# Mutations in a minibinder against a nucleotidyltransferase domain-containing protein

The starting design was a 72-residue minibinder, modelled with its second and third helices against a nucleotidyltransferase domain-containing protein from a Candidatus Gottesmanbacteria bacterium.

Target sequence: MLQKIDIDKKVKNKVLNFAKLLEKSGIKADKIILYGSHVKGKAADYSDIDLCVVSSLFARNSDYYFKKIWHLAAEIDTSLEPIPFTQQELVDKYSTLSYEIRKYGVRII

Starting design: SVKEMIEELRKMLEEENPNVKEAIKKHQEIARKMDSEHDNGEIDFEEAEEQDSELFDLLLKIKKLKKEEEAQ

In silico complex, binder last:
């Protein structure tokens, strides 16, 4: 039996709205990649929406940007849980999380 | 003021049965007002960092309460 992994349109729209709010707030995301349960087809309606947000801005002031993007995500939906990555962190071959995102993640932005 | 609004949210979350939906709305109002005050340069960096940290702690509490409601 073949299993398809479809991204819920409501989840996709929340991510798109989040990206717009980020840009309005001066945080242009190079990529936003959905990972975790929503790309594995196991998400419930109340599951956290795990997002990897990629920007060169996160190379500096990482604690500030971590909190800021969480506040902005919560303005859209409190189930959004973004993590700030640089491109270097995304391609880090020694990171299990980075490997999961690159292999199974679905790029929304 | 943002400081007064943060304290109001804190008190809401200390209630016996906090209204999670109202707390989420309050957090959103505070975050938007903080962004406005920070963009206008009306607050120094150290004070802005304190407000962000206090609000972040409250957001974590809201998310915990929301998960507890959904598990019931």
């Amino acid at each position: 039996m073949l299993q398809k992994i479809d991204i819920d349109k409501k989840v996709k729209n929340k991510v798109l709205n989040f990206a717009k709010l980020l840009e309005k707030s001066g945080i242009k995301a190079d990529k936003i990649i959905l990972y975790g349960s929503h790309v594995k087809g196991k998400a419930a309606d109340y599951s956290d929406i795990d997002l990897c947000v990629v920007s060169s801005l996160f190379a500096r002031n990482s604690d500030y940007y971590f909190k800021k993007i969480w506040h902005l995500a919560a303005e859209i939906d409190t189930s959004l849980e973004p993590i700030p990555f640089t491109q270097q962190e995304l391609v880090d071959k020694y990171s299990t999380l980075s490997y999961e995102i690159r292999k199974y993640g679905v790029r929304i932005i | 003021s943002v400081k007064e609004m943060i304290e109001e949210l804190r008190k809401m979350l200390e209630e016996e049965n906090p209204n999670v939906k109202e707390a989420i709305k309050k957090h959103q109002e505070i975050a938007r007002k903080m962004d406005s005050e920070h963009d206008n340069g009306e607050i120094d960096f150290e004070e802005a960092e304190e407000q962000d940290s206090e609000l972040f702690d409250l957001l974590l509490k809201i998310k915990k309460l929301k998960k507890e409601e959904e598990a019931q």

Binder helix 3 lay along a target helix, setting F56, L59 and L60 around the target's W70, while the binder's K63 and K67 reached an acidic patch formed by the target's D48 and E81. Helix 2 met the target's K68, H71, A74, E75 and T78. All structures and effects on binding were computed, and none was measured. Each trial was made from, and compared with, the best design so far, called the reference.

Trial 1. L60V shortened a binder leucine in helix 3 that rested on the target's W70. Predicted affinity was essentially unchanged, and the starting design remained the reference. Valine only grazed W70, and the binder's K63 stopped packing against the target's E81, suggesting that neither packing contact mattered much.

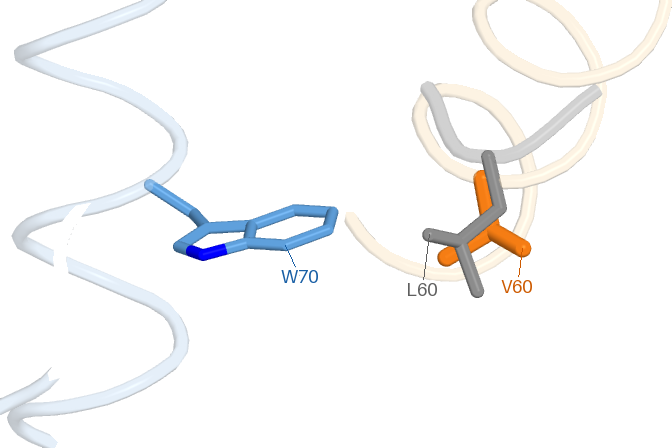
L60V beside the target's W70, with the old side chain in gray, the new one in orange and target residues in blue. In every panel, a dashed line is a polar contact in that particular model; the discussion ignores those that don't recur across predictions.

Trial 2. H27Y replaced a helix 2 histidine that hydrogen-bonded to the target's H71. Predicted affinity rose, and the variant became the reference. Tyrosine kept a hydrogen bond to H71 and also packed against H71 and A74. The larger ring probably covered this surface better, outweighing the loss of the binder's R32 salt bridge to E75 and its L60 contact with W70.

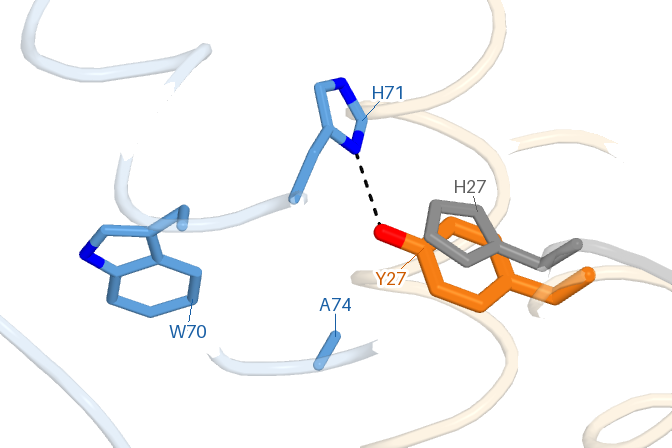
H27Y with the target's W70, H71 and A74.

Trial 3. K63R changed a helix 3 lysine that packed against the target's W70 and E81, formed a salt bridge with E81 and hydrogen-bonded to the T78 backbone. The variant was predicted to bind worse, and lysine stayed. No reliable pose emerged, so the cause is uncertain, but arginine's broader charged group may not fit where the lysine tip did.

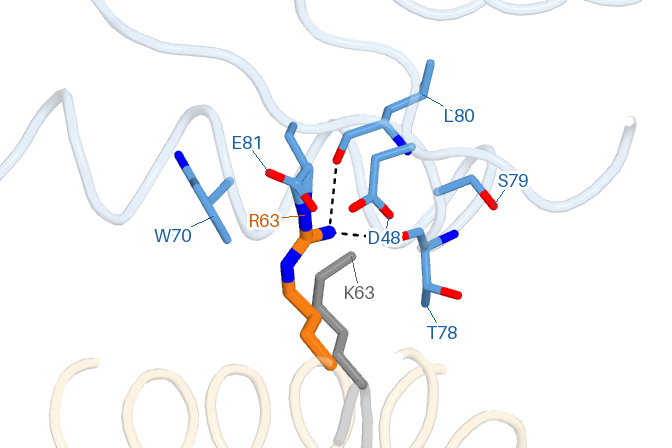
K63R with the target's D48, W70, T78 and E81.

Trial 4. I24N put a polar amide in place of a helix 2 isoleucine that lightly touched the target's T78. Predicted affinity fell sharply, and the mutation was dropped. The complex could not be modelled with confidence. So light a contact does not explain the loss; isoleucine may instead help hold the binder's helices together.

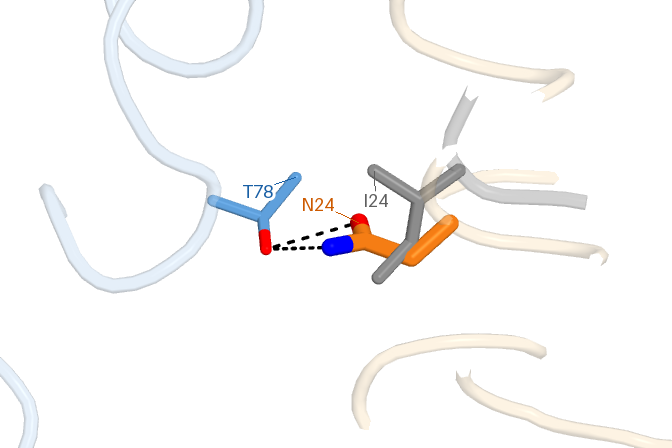
I24N beside the target's T78.

Trial 5. K63F placed an aromatic ring where the binder's lysine met the target's W70, T78 and E81. It was computed to be strongly unfavorable and was not kept. The binder's placement was uncertain, but phenylalanine can supply neither the salt bridge nor the side-chain hydrogen bond, which probably contributed.

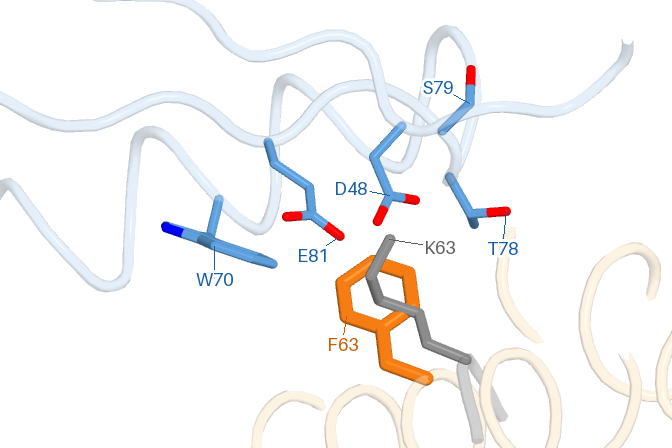
K63F with the target's D48, W70, T78 and E81.

Trial 6. L59Y enlarged a helix 3 leucine that sat against the target's A74. Predicted affinity was much lower, so leucine remained. The prediction gave no dependable pose. One possibility is that tyrosine was too bulky for a site where binder and target helices approached closely.

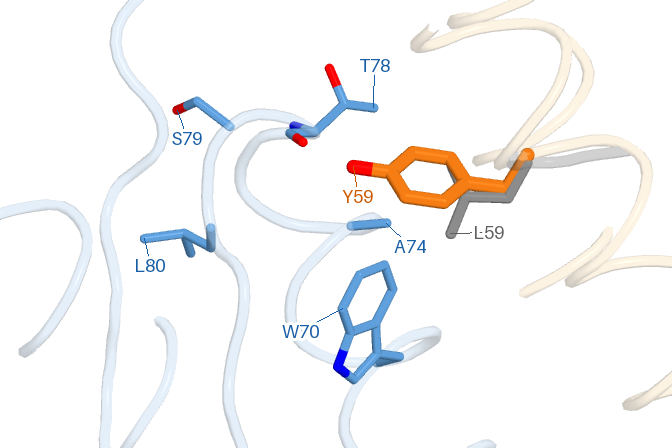
L59Y laid onto the earlier design's pose, with the target's W70, A74 and T78.

Trial 7. D52S exchanged a helix 3 aspartate that packed against the target's H71 and made a backbone hydrogen bond to it. Predicted affinity increased greatly, and the new reference carried H27Y+D52S. Serine retained the backbone bond and added one from its hydroxyl to H71. A small, neutral side chain apparently suited the histidine ring better than the carboxylate had.

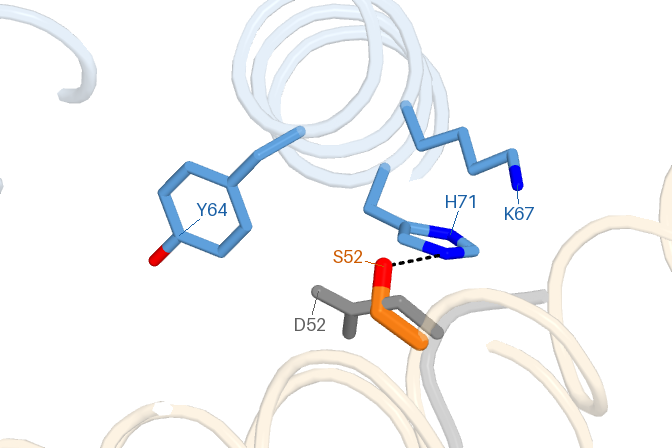
D52S with the target's Y64, K67 and H71.

Trial 8. K63Y substituted tyrosine for the binder lysine linking the target's W70, T78 and E81. The variant was predicted to bind far worse and was set aside. Tyrosine lay against W70 and T78, but the E81 salt bridge and the bond to the T78 backbone were gone. Ring packing seemingly could not replace these polar interactions.

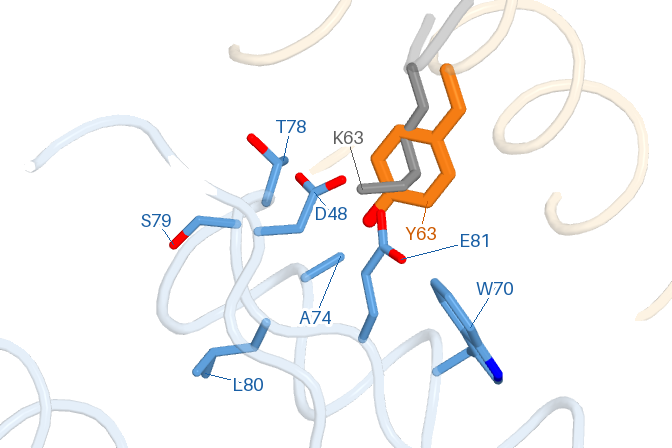
K63Y with the target's D48, W70, T78 and E81.

Trial 9. Y27I replaced the helix 2 tyrosine that hydrogen-bonded to the target's H71 and covered H71 and A74. Predicted affinity decreased steeply, and tyrosine was retained. Isoleucine made no steady target contact, and the binder's S52 and F56 also lost their hold on H71. New contacts from the binder's D35 to H71, and from its L59 and L60 to W70, did not compensate. A hydrogen-bonding ring here probably helps position H71 for its other partners.

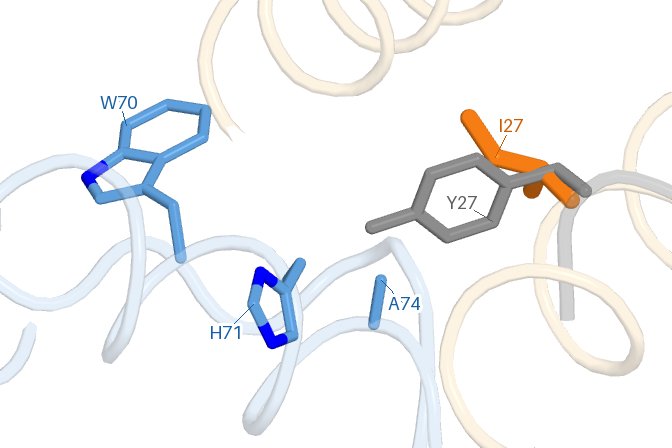
Y27I with the target's W70, H71 and A74.

Trial 10. L55A trimmed a helix 3 leucine that leaned on the target's H71. Predicted affinity stayed about level, and the reference stood. Alanine scarcely reached H71, while the binder's D35 gained a hydrogen bond to the target's S25. Leucine's full bulk appeared dispensable.

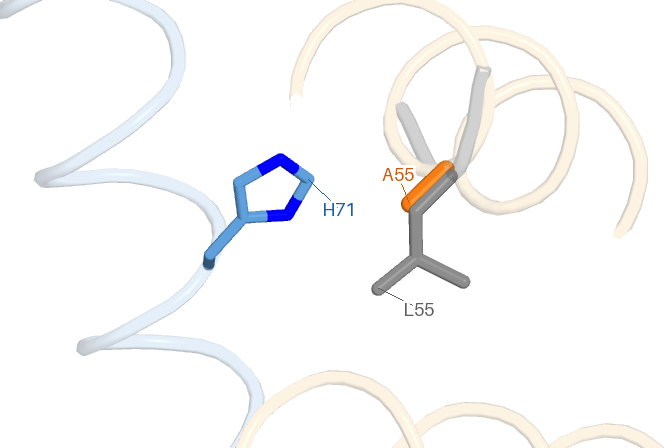
L55A beside the target's H71.

Trial 11. F56Q removed the helix 3 ring that nestled among the target's F66, K67, W70 and H71. This was computed to be highly unfavorable and was discarded. Glutamine only brushed F66, K67 and H71, and the binder also lost its D35 salt bridge to K68 and its K63 packing against E81. Phenylalanine likely served as a central hydrophobic anchor, a role a flexible amide could not fill.

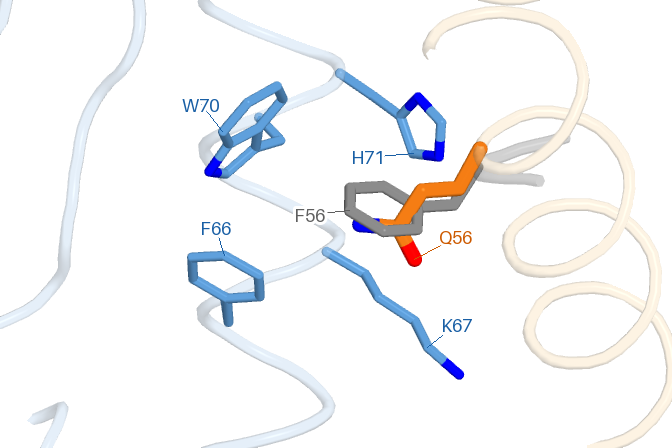
F56Q with the target's F66, K67, W70 and H71.

Trial 12. K63E reversed the charge of the binder lysine paired with the target's E81. Predicted affinity fell a long way, leaving the reference in place. Glutamate sat near the target's D48 and E81, and the binder's L59 came off A74. Repulsion probably compounded the loss of the lysine's interactions.

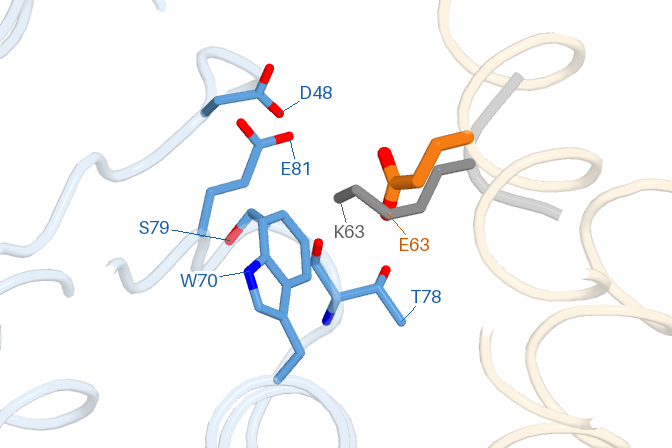
K63E with the target's D48, W70, T78 and E81.

Trial 13. L55S put a small polar residue where the binder's leucine met the target's H71. Predicted affinity was lower, and leucine stayed. Serine hardly touched H71. The binder's D35 shifted toward the target's S25 and L72, and the binder's D39 took over the salt bridge to K68. Since alanine had been tolerated, polarity or weaker helix formation is a likelier cause than lost bulk.

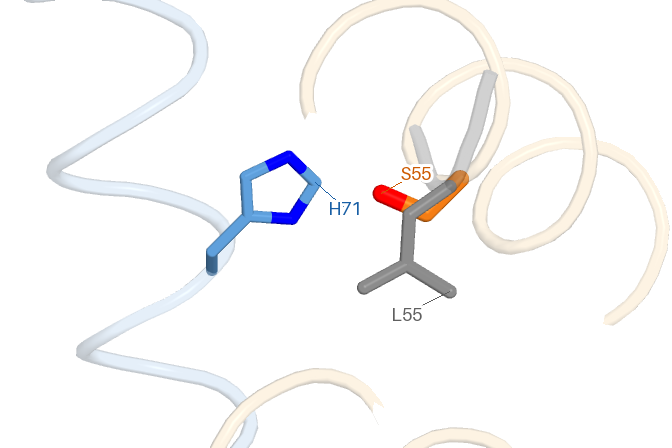
L55S beside the target's H71.

Trial 14. A48Y added a large ring at a helix 3 position that had no steady target contact. The variant was predicted to bind better, making H27Y+D52S+A48Y the reference. Tyrosine packed against the target's Y64, and salt bridges formed from the binder's R32 and E49 to the target's E75 and K67, respectively. The binder's D35 no longer sat near the like-charged E75, though its A31 contact with E75 and S53 hydrogen bond to K67 were lost. Extending the interface onto Y64 probably helped, perhaps together with the rearranged charges.

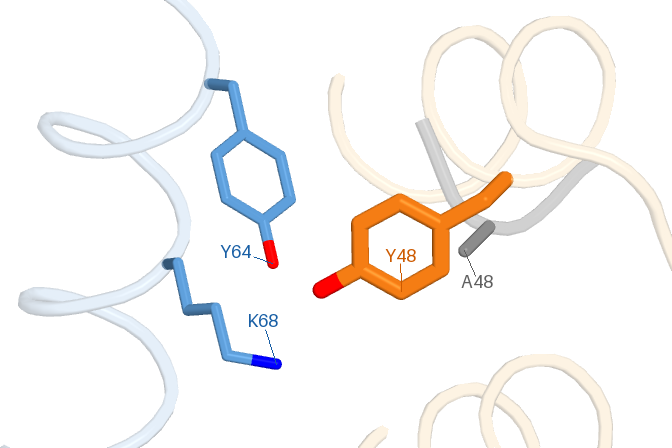
A48Y with the target's Y64 and K68.

Trial 15. Q28R lengthened and charged a helix 2 residue that hydrogen-bonded to the backbone of the target's A74. Predicted affinity hardly moved, and the mutation was not carried forward. Arginine kept that bond and rested against E75 without forming a salt bridge, possibly because the binder's R32 already paired with that glutamate.

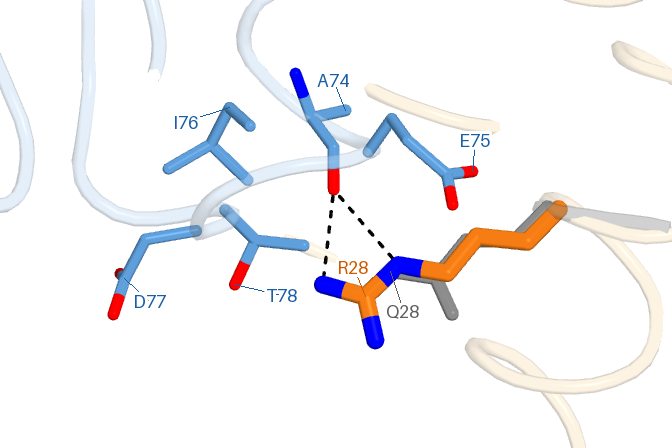
Q28R with the target's A74, E75 and T78.

Trial 16. S52W put tryptophan in place of the binder serine that hydrogen-bonded to the target's H71. Predicted affinity decreased, so serine remained. Tryptophan packed against the target's F66, K67, W70 and H71, and hydrogen-bonded to H71 and the K67 backbone. The binder's A31 and D35 also reached H71, but its Y27 lost contact with H71 and its D35 lost the salt bridge to K68. The large ring apparently displaced interactions worth more than those it made.

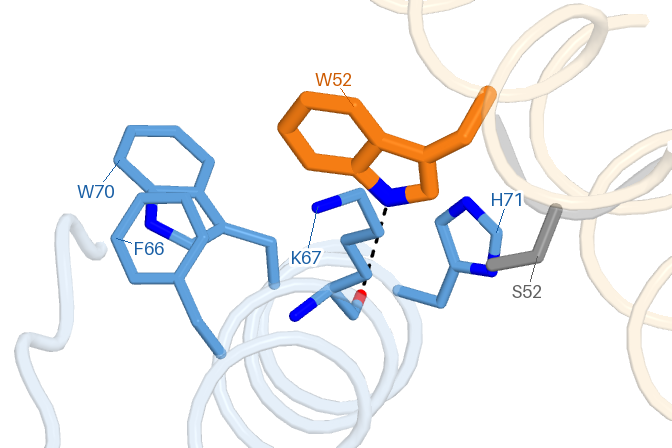
S52W with the target's F66, K67, W70 and H71.

Trial 17. S52Q swapped the same serine, bonded to the target's H71 through backbone and hydroxyl, for a longer amide. It was computed to be unfavorable and was not kept. Glutamine held the backbone bond and packed against H71, but made no side-chain hydrogen bond to it. Among other shifts, the binder's R32 and E49 lost their salt bridges, and its D35 again lay near the target's E75. Glutamine was probably too long to reproduce serine's geometry.

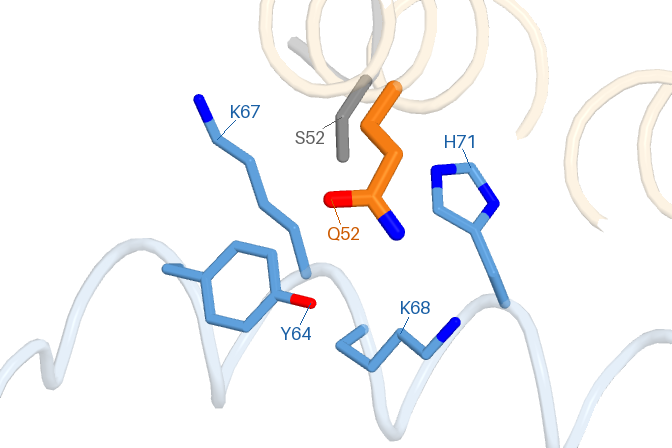
S52Q with the target's Y64, K67, K68 and H71.

The best design overall was H27Y+D52S+A48Y. It was predicted to bind far better than the starting design, with a confidently modelled interface.

Final design: SVKEMIEELRKMLEEENPNVKEAIKKYQEIARKMDSEHDNGEIDFEEYEEQSSELFDLLLKIKKLKKEEEAQ

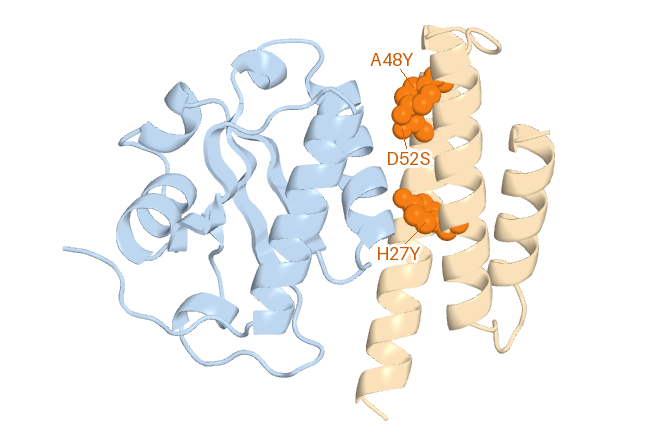
The whole final complex, with the target in pale blue, the binder in pale orange and the side chains that differ from the start as orange spheres.

On this target, the predictions favored a binder that surrounds H71, with a hydrogen-bonding aromatic ring at binder position 27 and a small hydroxyl side chain at 52. They also favored phenylalanine at 56 against the target's F66, K67 and W70, tyrosine at 48 against Y64, and lysine at 63 facing W70, the T78 backbone and the acidic D48 and E81. Even arginine was a poorer choice than that lysine, and aromatic or acidic residues were far poorer.

Isoleucine at binder position 24 and leucine at 59 were preferred, though each was compared with only one alternative. Valine at 60, alanine at 55 and arginine at 28 were tolerated without predicted gain. The predictions argued against the polar replacements tried at 24, 55 and 56, a bulky ring at 59, removal of the ring at 27, and side chains larger than serine at 52.